Side-chain substitutions in a minibinder against a putative acetyltransferase

The target is a putative acetyltransferase from Bacilli, or possibly one domain of it.

Target sequence: MIKKLENMDSELIEKISYIWLNSNLDAHDFIKRDYWVDNFTKVKTMFPDSTIYVYYADNQIVGFAGLYEQYIAGIFIIENYRNKGIGRLILERLKKDYNALNLHVYEKNQGAMRFYTKHHFEIRSKEFEAETQEYEYFMEWHSH

Starting binder, the first reference: MEISPEEAKKIKKFKKKFKKALKKNEKELMKAGRKGKLREFIAKLMKKIGGNPESPRYFRIAARLVFSFAWKA

A model of the two together, with the target as the first chain:
Amino acid sequence: MIKKLENMDSELIEKISYIWLNSNLDAHDFIKRDYWVDNFTKVKTMFPDSTIYVYYADNQIVGFAGLYEQYIAGIFIIENYRNKGIGRLILERLKKDYNALNLHVYEKNQGAMRFYTKHHFEIRSKEFEAETQEYEYFMEWHSH
Amino acid sequence: MEISPEEAKKIKKFKKKFKKALKKNEKELMKAGRKGKLREFIAKLMKKIGGNPESPRYFRIAARLVFSFAWKA
């Protein structure tokens, strides 16, 4: 079940922040672990200014998406619930609520690259990120 | 909505300047985030590098950079 959050308390922020951390550690093993740990506090400060969609299963949050306007800052799913179509369901809900969406994906995150390409996002540019020394793609989707 | 080669070059320059400024102002970013004042932070940082925060296109670009910088997804 997907819910667009109207407000966030500190307990909810803590839960999604650990999902954020663990998901990035899992997806981006080509980037030093300390990079994500060092950014943990920073990302938590961004959640109040973000639009958050949460996916509930088995009485717990198992995934979420964070956005600013039409920009998807990320879609994150806990390990045991991956590859079960949850990412697709979240993205379908976003496409229902938005007429255009965009994001960045690391080139080496092949799973995310395949996922967004399959769901009709197109690459618009390739960008080098100096802090990680990795390439990213900027990708967009439009409803028509 | 097609952008010219000249405008694309201006956008690239803006992104480079804004990313540098963002990294130098990370503590202020975190302070603004805790206060729910990220839009004000973005506008202020744009002004610091000679940008126009009243430009919807450039403001959206800056906001994406801030959220990409913070979220890294």

All structures and outcomes described here come from computation rather than measurement.

1. The first mutant is E26Y+F69Y+K72Y+A73W. Binder Glu26 forms a salt bridge with target Lys42, which binder Phe69 also touches. Binder Lys72 engages target Tyr35, Trp36 and Glu129, and binder Ala73 meets target Phe76. The mutant is predicted to bind worse, and the reference stands. No reliable pose emerges. Lost charge pairs or added bulk could be responsible, but the substitutions cannot be judged separately.

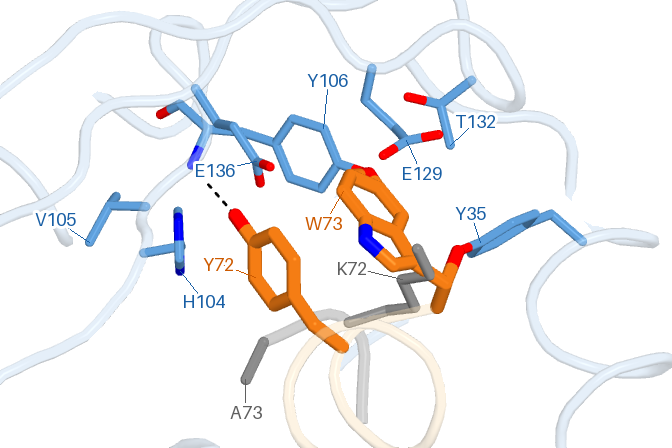
K72Y+A73W near target Tyr35, Tyr106 and Glu129, with old side chains in gray, new ones in orange and target residues in blue. Dashes in these pictures mark polar contacts in a single prediction; a bond that most other predictions lack is treated as absent in the text.

2. R34K alters a residue in the binder's first helix that rests against target Thr45. Affinity is estimated to be close to that of the reference, which is retained. Lysine keeps the contact, probably because it offers a similar aliphatic stem.

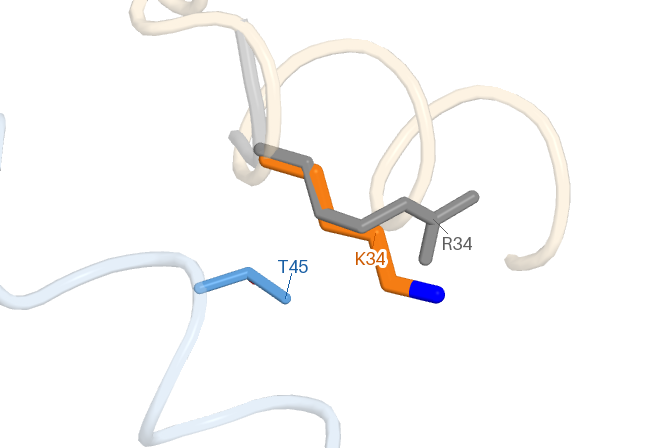
R34K beside target Thr45.

3. G33N adds a side chain where the binder only grazes target Thr45 and Asp49. Predicted binding after this substitution is weaker, and it is discarded. The mutant cannot be placed with confidence, so crowding at this spot is only a conjecture.

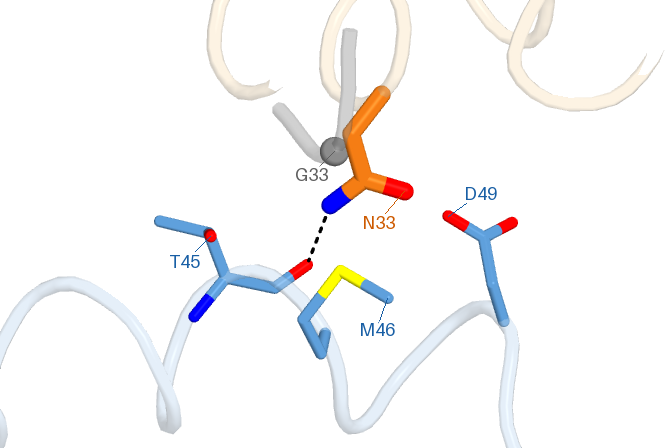
G33N near target Thr45, Met46 and Asp49.

4. A70G removes a methyl group in the binder's third helix that touches target Met46. This mutant is one to keep: it is predicted to bind far better and becomes the reference. Gly70 merely brushes the target, but binder Leu29 now reaches target Lys42, binder Met30 reaches target Thr45, and the backbone of binder Leu38 hydrogen-bonds to target Asp49. Binder Trp71 loses contact with target Trp20 and Ile52. Glycine usually destabilizes a helix, yet here the room it makes may let the binder settle closer.

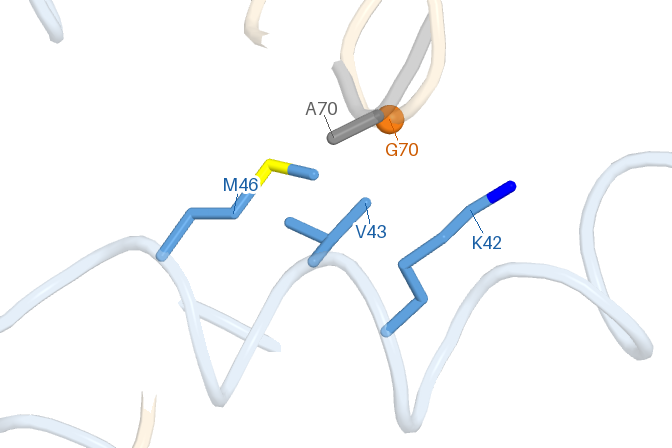
A70G beside target Lys42, Val43 and Met46.

5. S68H enlarges a binder residue lying against target Tyr71. The result is much better predicted binding, and the mutant becomes the reference. His68 keeps that contact, reaches target His104 and hydrogen-bonds to target Glu136. A polar ring seems well suited to this partly aromatic, partly acidic patch of strands. Elsewhere, binder Lys37 and Phe67 gain contacts with target Asp49, while binder Leu29 leaves target Lys42 and binder Lys72 loses its salt bridge.

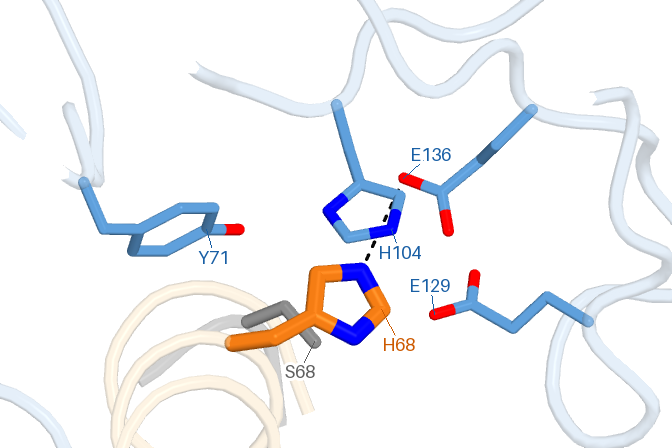
S68H among target Tyr71, His104, Glu129 and Glu136.

6. The next mutant is L29M+K37E+K72G+A73S. Binder Leu29 skims target Lys42 and Met46, and binder Lys37 bonds through its backbone to target Asp49. In the binder's tail, Lys72 lightly touches target Tyr35 and Trp36, and Ala73 has no lasting partner. Estimated affinity is higher, so all four substitutions enter the reference. Met29 lies against target Lys42 and Met46, and Glu37 keeps the backbone bond. The Gly72 backbone hydrogen-bonds to target Tyr35, while Ser73 meets target Trp36 and bonds to the backbone of target Ala73. A better-seated tail and a flexible methionine may both help, though neither is tested alone.

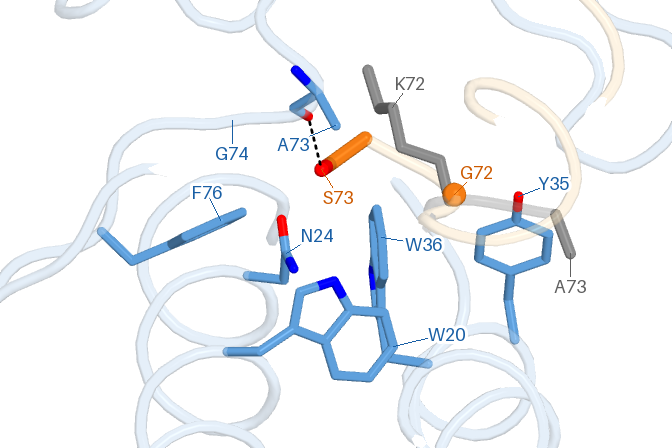
K72G+A73S near target Tyr35, Trp36 and Ala73, with the old binder laid onto the new pose.

7. F69Y adds a hydroxyl to binder Phe69, which leans on target Lys42 and bonds to it through the backbone. Modelled binding is about the same, and the reference stays. Both interactions persist, and the hydroxyl appears to add nothing useful.

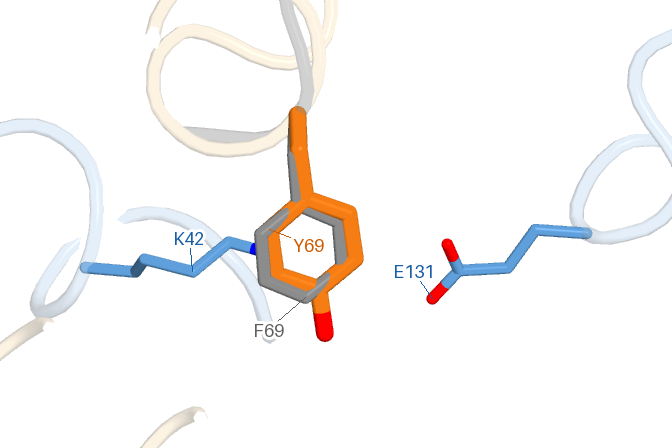
F69Y near target Lys42 and Glu131.

8. M30D replaces a binder methionine spanning target Thr41, Lys42 and Thr45. This mutant is dropped, as it is expected to bind worse. Asp30 scarcely reaches the helix, and binder Phe69 loses its backbone bond, although binder Lys23 gains a salt bridge with target Glu131. A short, charged side chain probably cannot cover the surface that methionine does, even with a lysine nearby.

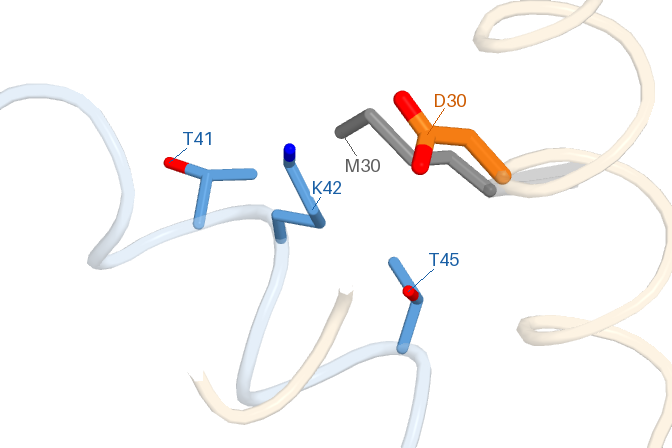
M30D beside target Thr41, Lys42 and Thr45.

9. G33F+R34H+L38V+F67Y surrounds target Asp49. Binder Gly33 grazes that residue, Arg34 touches target Thr45, and Leu38 and Phe67 both contact target Met46 and Asp49, with Phe67 extending to target Ser50, Tyr68 and Tyr71. The prediction is poorer binding, so the reference holds. Phe33 gains packing and Tyr67 bonds to the backbone of target Asp49. However, His34 makes only faint contact, Val38 loses target Met46, and the backbone bonds from binder positions 37 and 38 disappear. These losses may outweigh the gains.

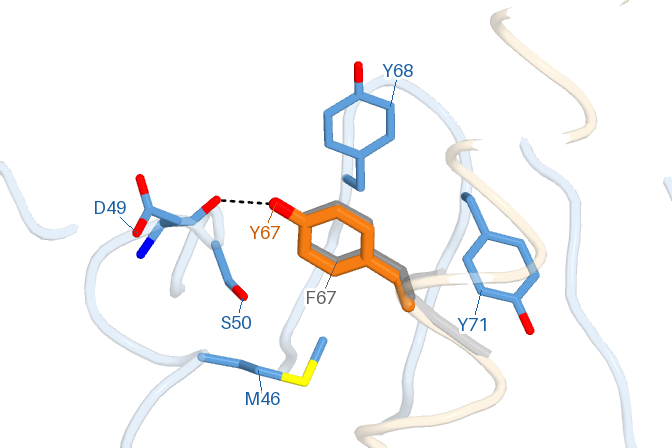
F67Y among target Met46, Asp49, Ser50, Tyr68 and Tyr71.

10. In R60H+F69N+G70N+S73V, binder Arg60 starts without a steady partner, Phe69 holds target Lys42, Gly70 skims target Val43 and Met46, and Ser73 engages target Trp36 and Ala73. Affinity is estimated to be far lower, and the mutant is rejected. His60 bonds to target Glu69, but Asn69 and Val73 make only glancing contacts. Asn70 fills the space beside target Lys42 and Met46, from which binder Met29 withdraws. This fits a need for room at position 70 without proving it.

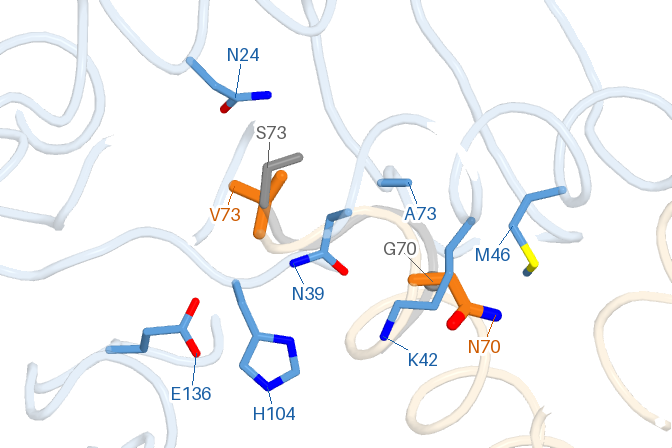
G70N+S73V near target Lys42, Met46 and Ala73.

11. M29F+A63I+F69W+S73E enlarges four binder residues. Met29 and Phe69 touch target Lys42, Ala63 touches target Tyr68, and Ser73 bonds to the backbone of target Ala73. Computed binding is much weaker, leaving the reference unchanged. Phe29, Ile63 and Trp69 keep their packing partners, but Glu73 lacks serine's hydrogen bond. Binder Glu26 loses target Lys42 and binder Arg34 loses target Thr45, suggesting that the added bulk shifts the first helix.

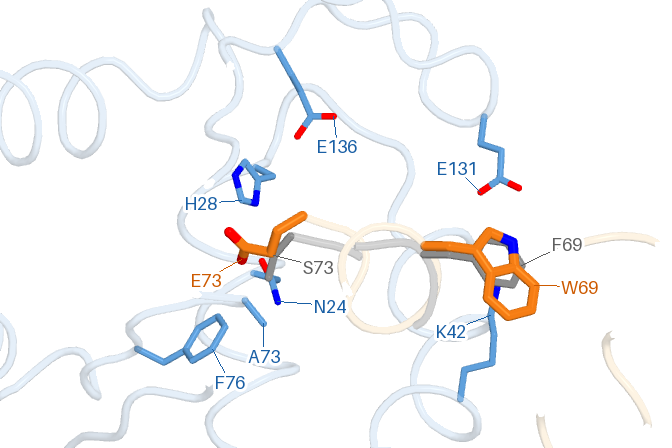
F69W+S73E near target Lys42, Ala73 and Phe76.

12. K23Q+M29A+F59N+F69L alters binder Lys23 and Phe59, which graze target Glu131 and Tyr68 respectively, along with Met29 and Phe69, which flank target Lys42. The mutant is set aside, with weaker predicted binding. Gln23, Ala29 and Asn59 have no steady partners, and Leu69 touches only lightly. Reduced packing around target Lys42 is a plausible cause, and a new salt bridge from binder Lys19 to target Glu129 apparently does not compensate.

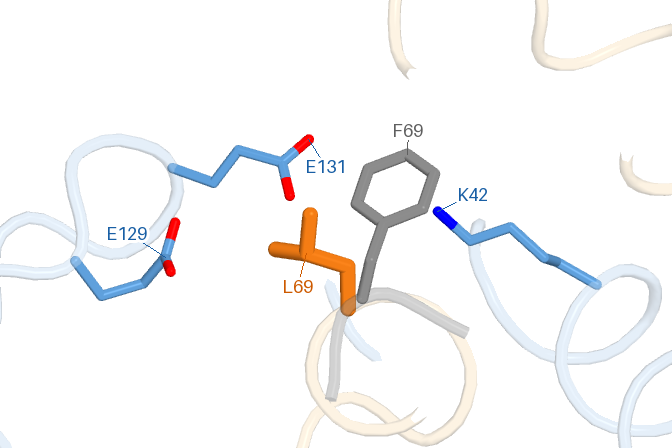
F69L near target Lys42, Glu129 and Glu131.

13. In E26V+M30E+L38F+R64Y, binder Glu26, Met30 and Leu38 start along the target stretch from Thr41 to Asp49. Binder Arg64 lies against target Tyr71 and Phe138 and bonds to target Asn102. The mutant is modelled as binding far worse and is not kept. Val26 cannot form the salt bridge, Glu30 loses target Thr41, and Tyr64 lies on target Tyr68 and Tyr71 instead. The backbone bonds to target Asp49 vanish, as does the bridge from binder Lys15 to target Glu127. The damage is too widespread to assign to one substitution.

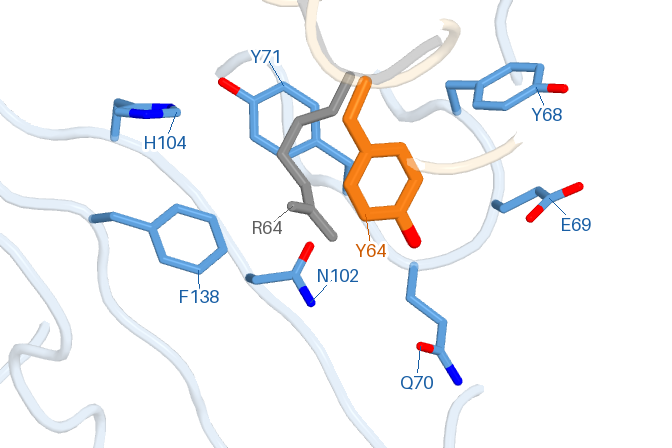
R64Y near target Tyr68, Tyr71, Asn102 and Phe138.

14. E26P+L38A+A63V+H68Q changes the binder residues facing target Lys42, Met46 and Asp49, Tyr68, and His104 and Glu136, in that order. Estimated affinity falls far below that of the reference, which remains. No dependable pose is found. Proline may disrupt the first helix, and the leucine and histidine side chains are lost, but these explanations cannot be separated.

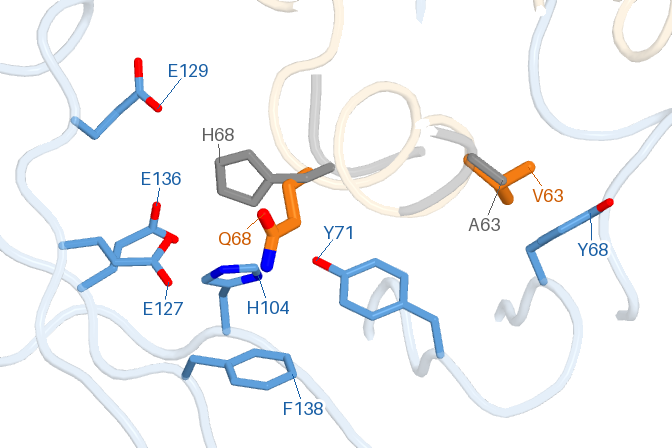
A63V+H68Q near target Tyr68, His104 and Glu136, with the mutant laid onto the earlier design's pose.

15. R64M removes the charge from binder Arg64, which contacts target Tyr71, Asn102 and Phe138. Predicted binding is essentially unchanged, and arginine stays. Met64 lies against target Tyr71, His104 and Phe138 without the hydrogen bond to Asn102, suggesting that this bond is dispensable.

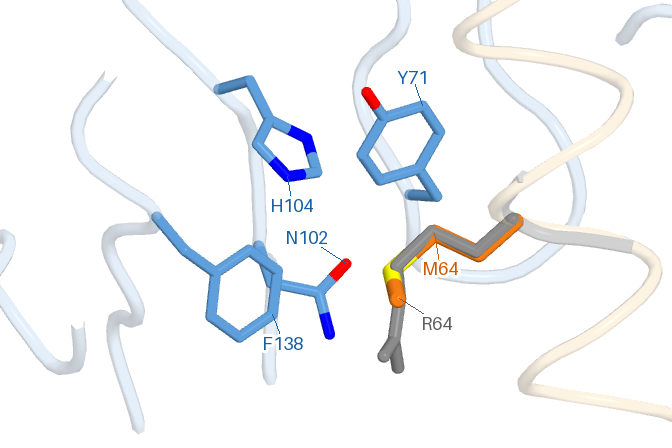
R64M among target Tyr71, Asn102, His104 and Phe138.

16. A63I, part of mutant 11, now appears alone, replacing the binder alanine against target Tyr68. It is dropped, with far worse predicted binding. Ile63 still touches the tyrosine, but binder Met29 loses target Met46 and binder His68 loses target Tyr71. The larger side chain probably props the surfaces apart, and could account for much of the decline in mutant 11.

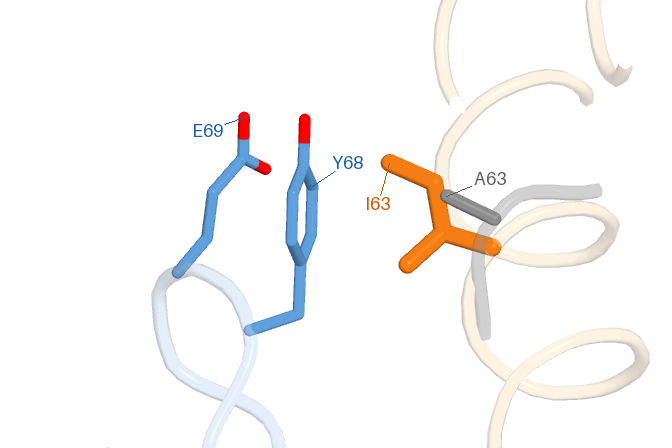
A63I beside target Tyr68 and Glu69.

17. R34E+R60E+F69Y+W71F changes binder Arg34 at target Thr45, the unengaged Arg60, Phe69 at target Lys42, and Trp71. The tryptophan occupies a pocket lined by target Trp20, Val43, Met46, Phe47, Ile52, Phe64, Gly66, Ala73 and Phe76, and bonds to target Ser50. The mutant is predicted to bind about equally well, so the reference is kept. Glu34 and Tyr69 preserve their contacts, and Glu60 grazes target Asn102. Phe71 loses the Ser50 bond and its packing with target Trp20, Ile52 and Phe64. A smaller ring may fill enough of the pocket, although the other substitutions could mask a cost.

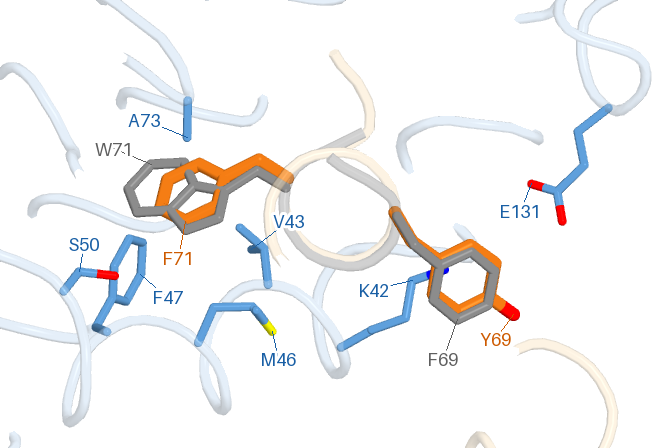
F69Y+W71F near target Lys42, Val43, Met46, Phe47 and Ser50.

18. R64A shortens the binder arginine that reaches target Tyr71, Asn102 and Phe138. Estimated affinity stays near that of the reference, which is retained. Ala64 touches only target Tyr71, and binder Phe69 no longer rests on target Lys42. As with methionine, the result suggests that arginine's particular contacts contribute little.

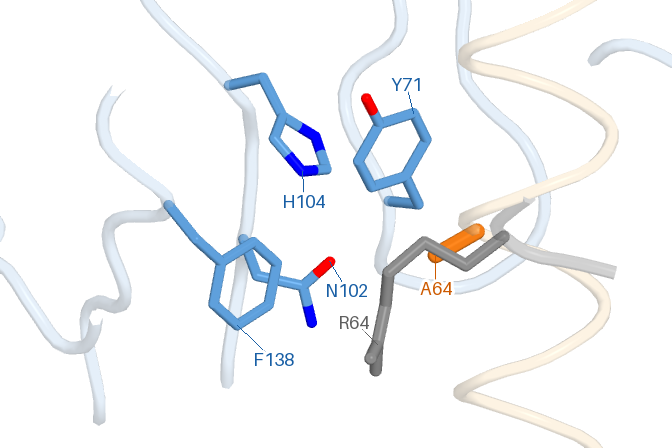
R64A near target Tyr71, Asn102, His104 and Phe138.

19. A63F puts an aromatic ring where binder Ala63 meets target Tyr68. Predicted binding is far weaker, and alanine stays. Phe63 touches the tyrosine, but binder Met29 loses target Met46, and binder Glu37 and Leu38 lose their backbone bonds to target Asp49. Like isoleucine, phenylalanine appears too large for the gap.

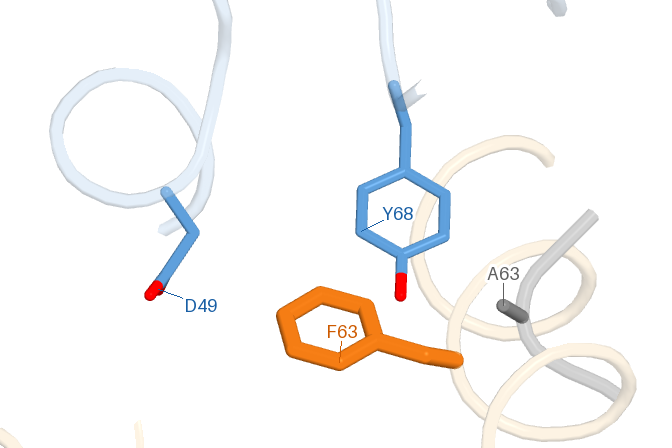
A63F near target Asp49 and Tyr68.

The best design is mutant 6, L29M+K37E+S68H+A70G+K72G+A73S relative to the start. It is predicted to bind far better than the starting binder, with a confidently modelled interface.

Final sequence: MEISPEEAKKIKKFKKKFKKALKKNEKEMMKAGRKGELREFIAKLMKKIGGNPESPRYFRIAARLVFHFGWGS

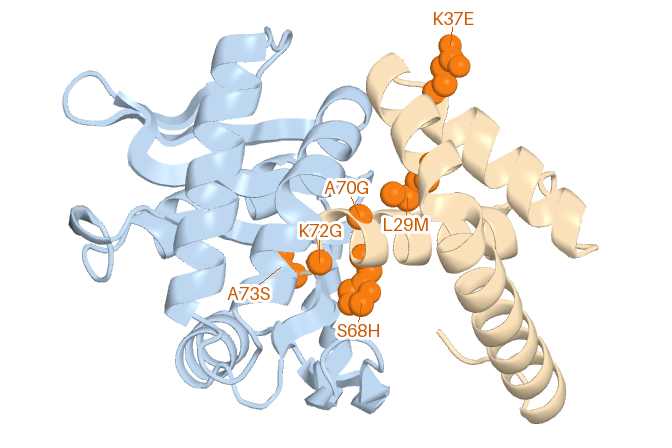
The final complex, with the target in pale blue, the binder in pale orange and side chains that differ from the start as orange spheres.

Against this target, the predictions favor an aromatic residue at binder position 71 in the hydrophobic pocket, tryptophan or possibly phenylalanine, with very small residues nearby: glycine at 70 and alanine at 63. Histidine is favored at 68, where it reaches target His104 and Glu136. Binder Phe67 and Leu38 cover target Met46 and Asp49, while methionines at 29 and 30, Glu26, and phenylalanine or tyrosine at 69 gather around target Lys42. A tail of Gly72 and Ser73 supplies hydrogen bonds, though its benefit is seen only in combination.

Binder positions 34 and 64 appear tolerant, accepting lysine at the former and methionine or alanine at the latter. The predictions disfavor bulk at 63, aspartate at 30 and asparagine at 33. More generally, they favor side chains that let the binder's helices sit close to the target, since a larger residue can keep its own contact while breaking others.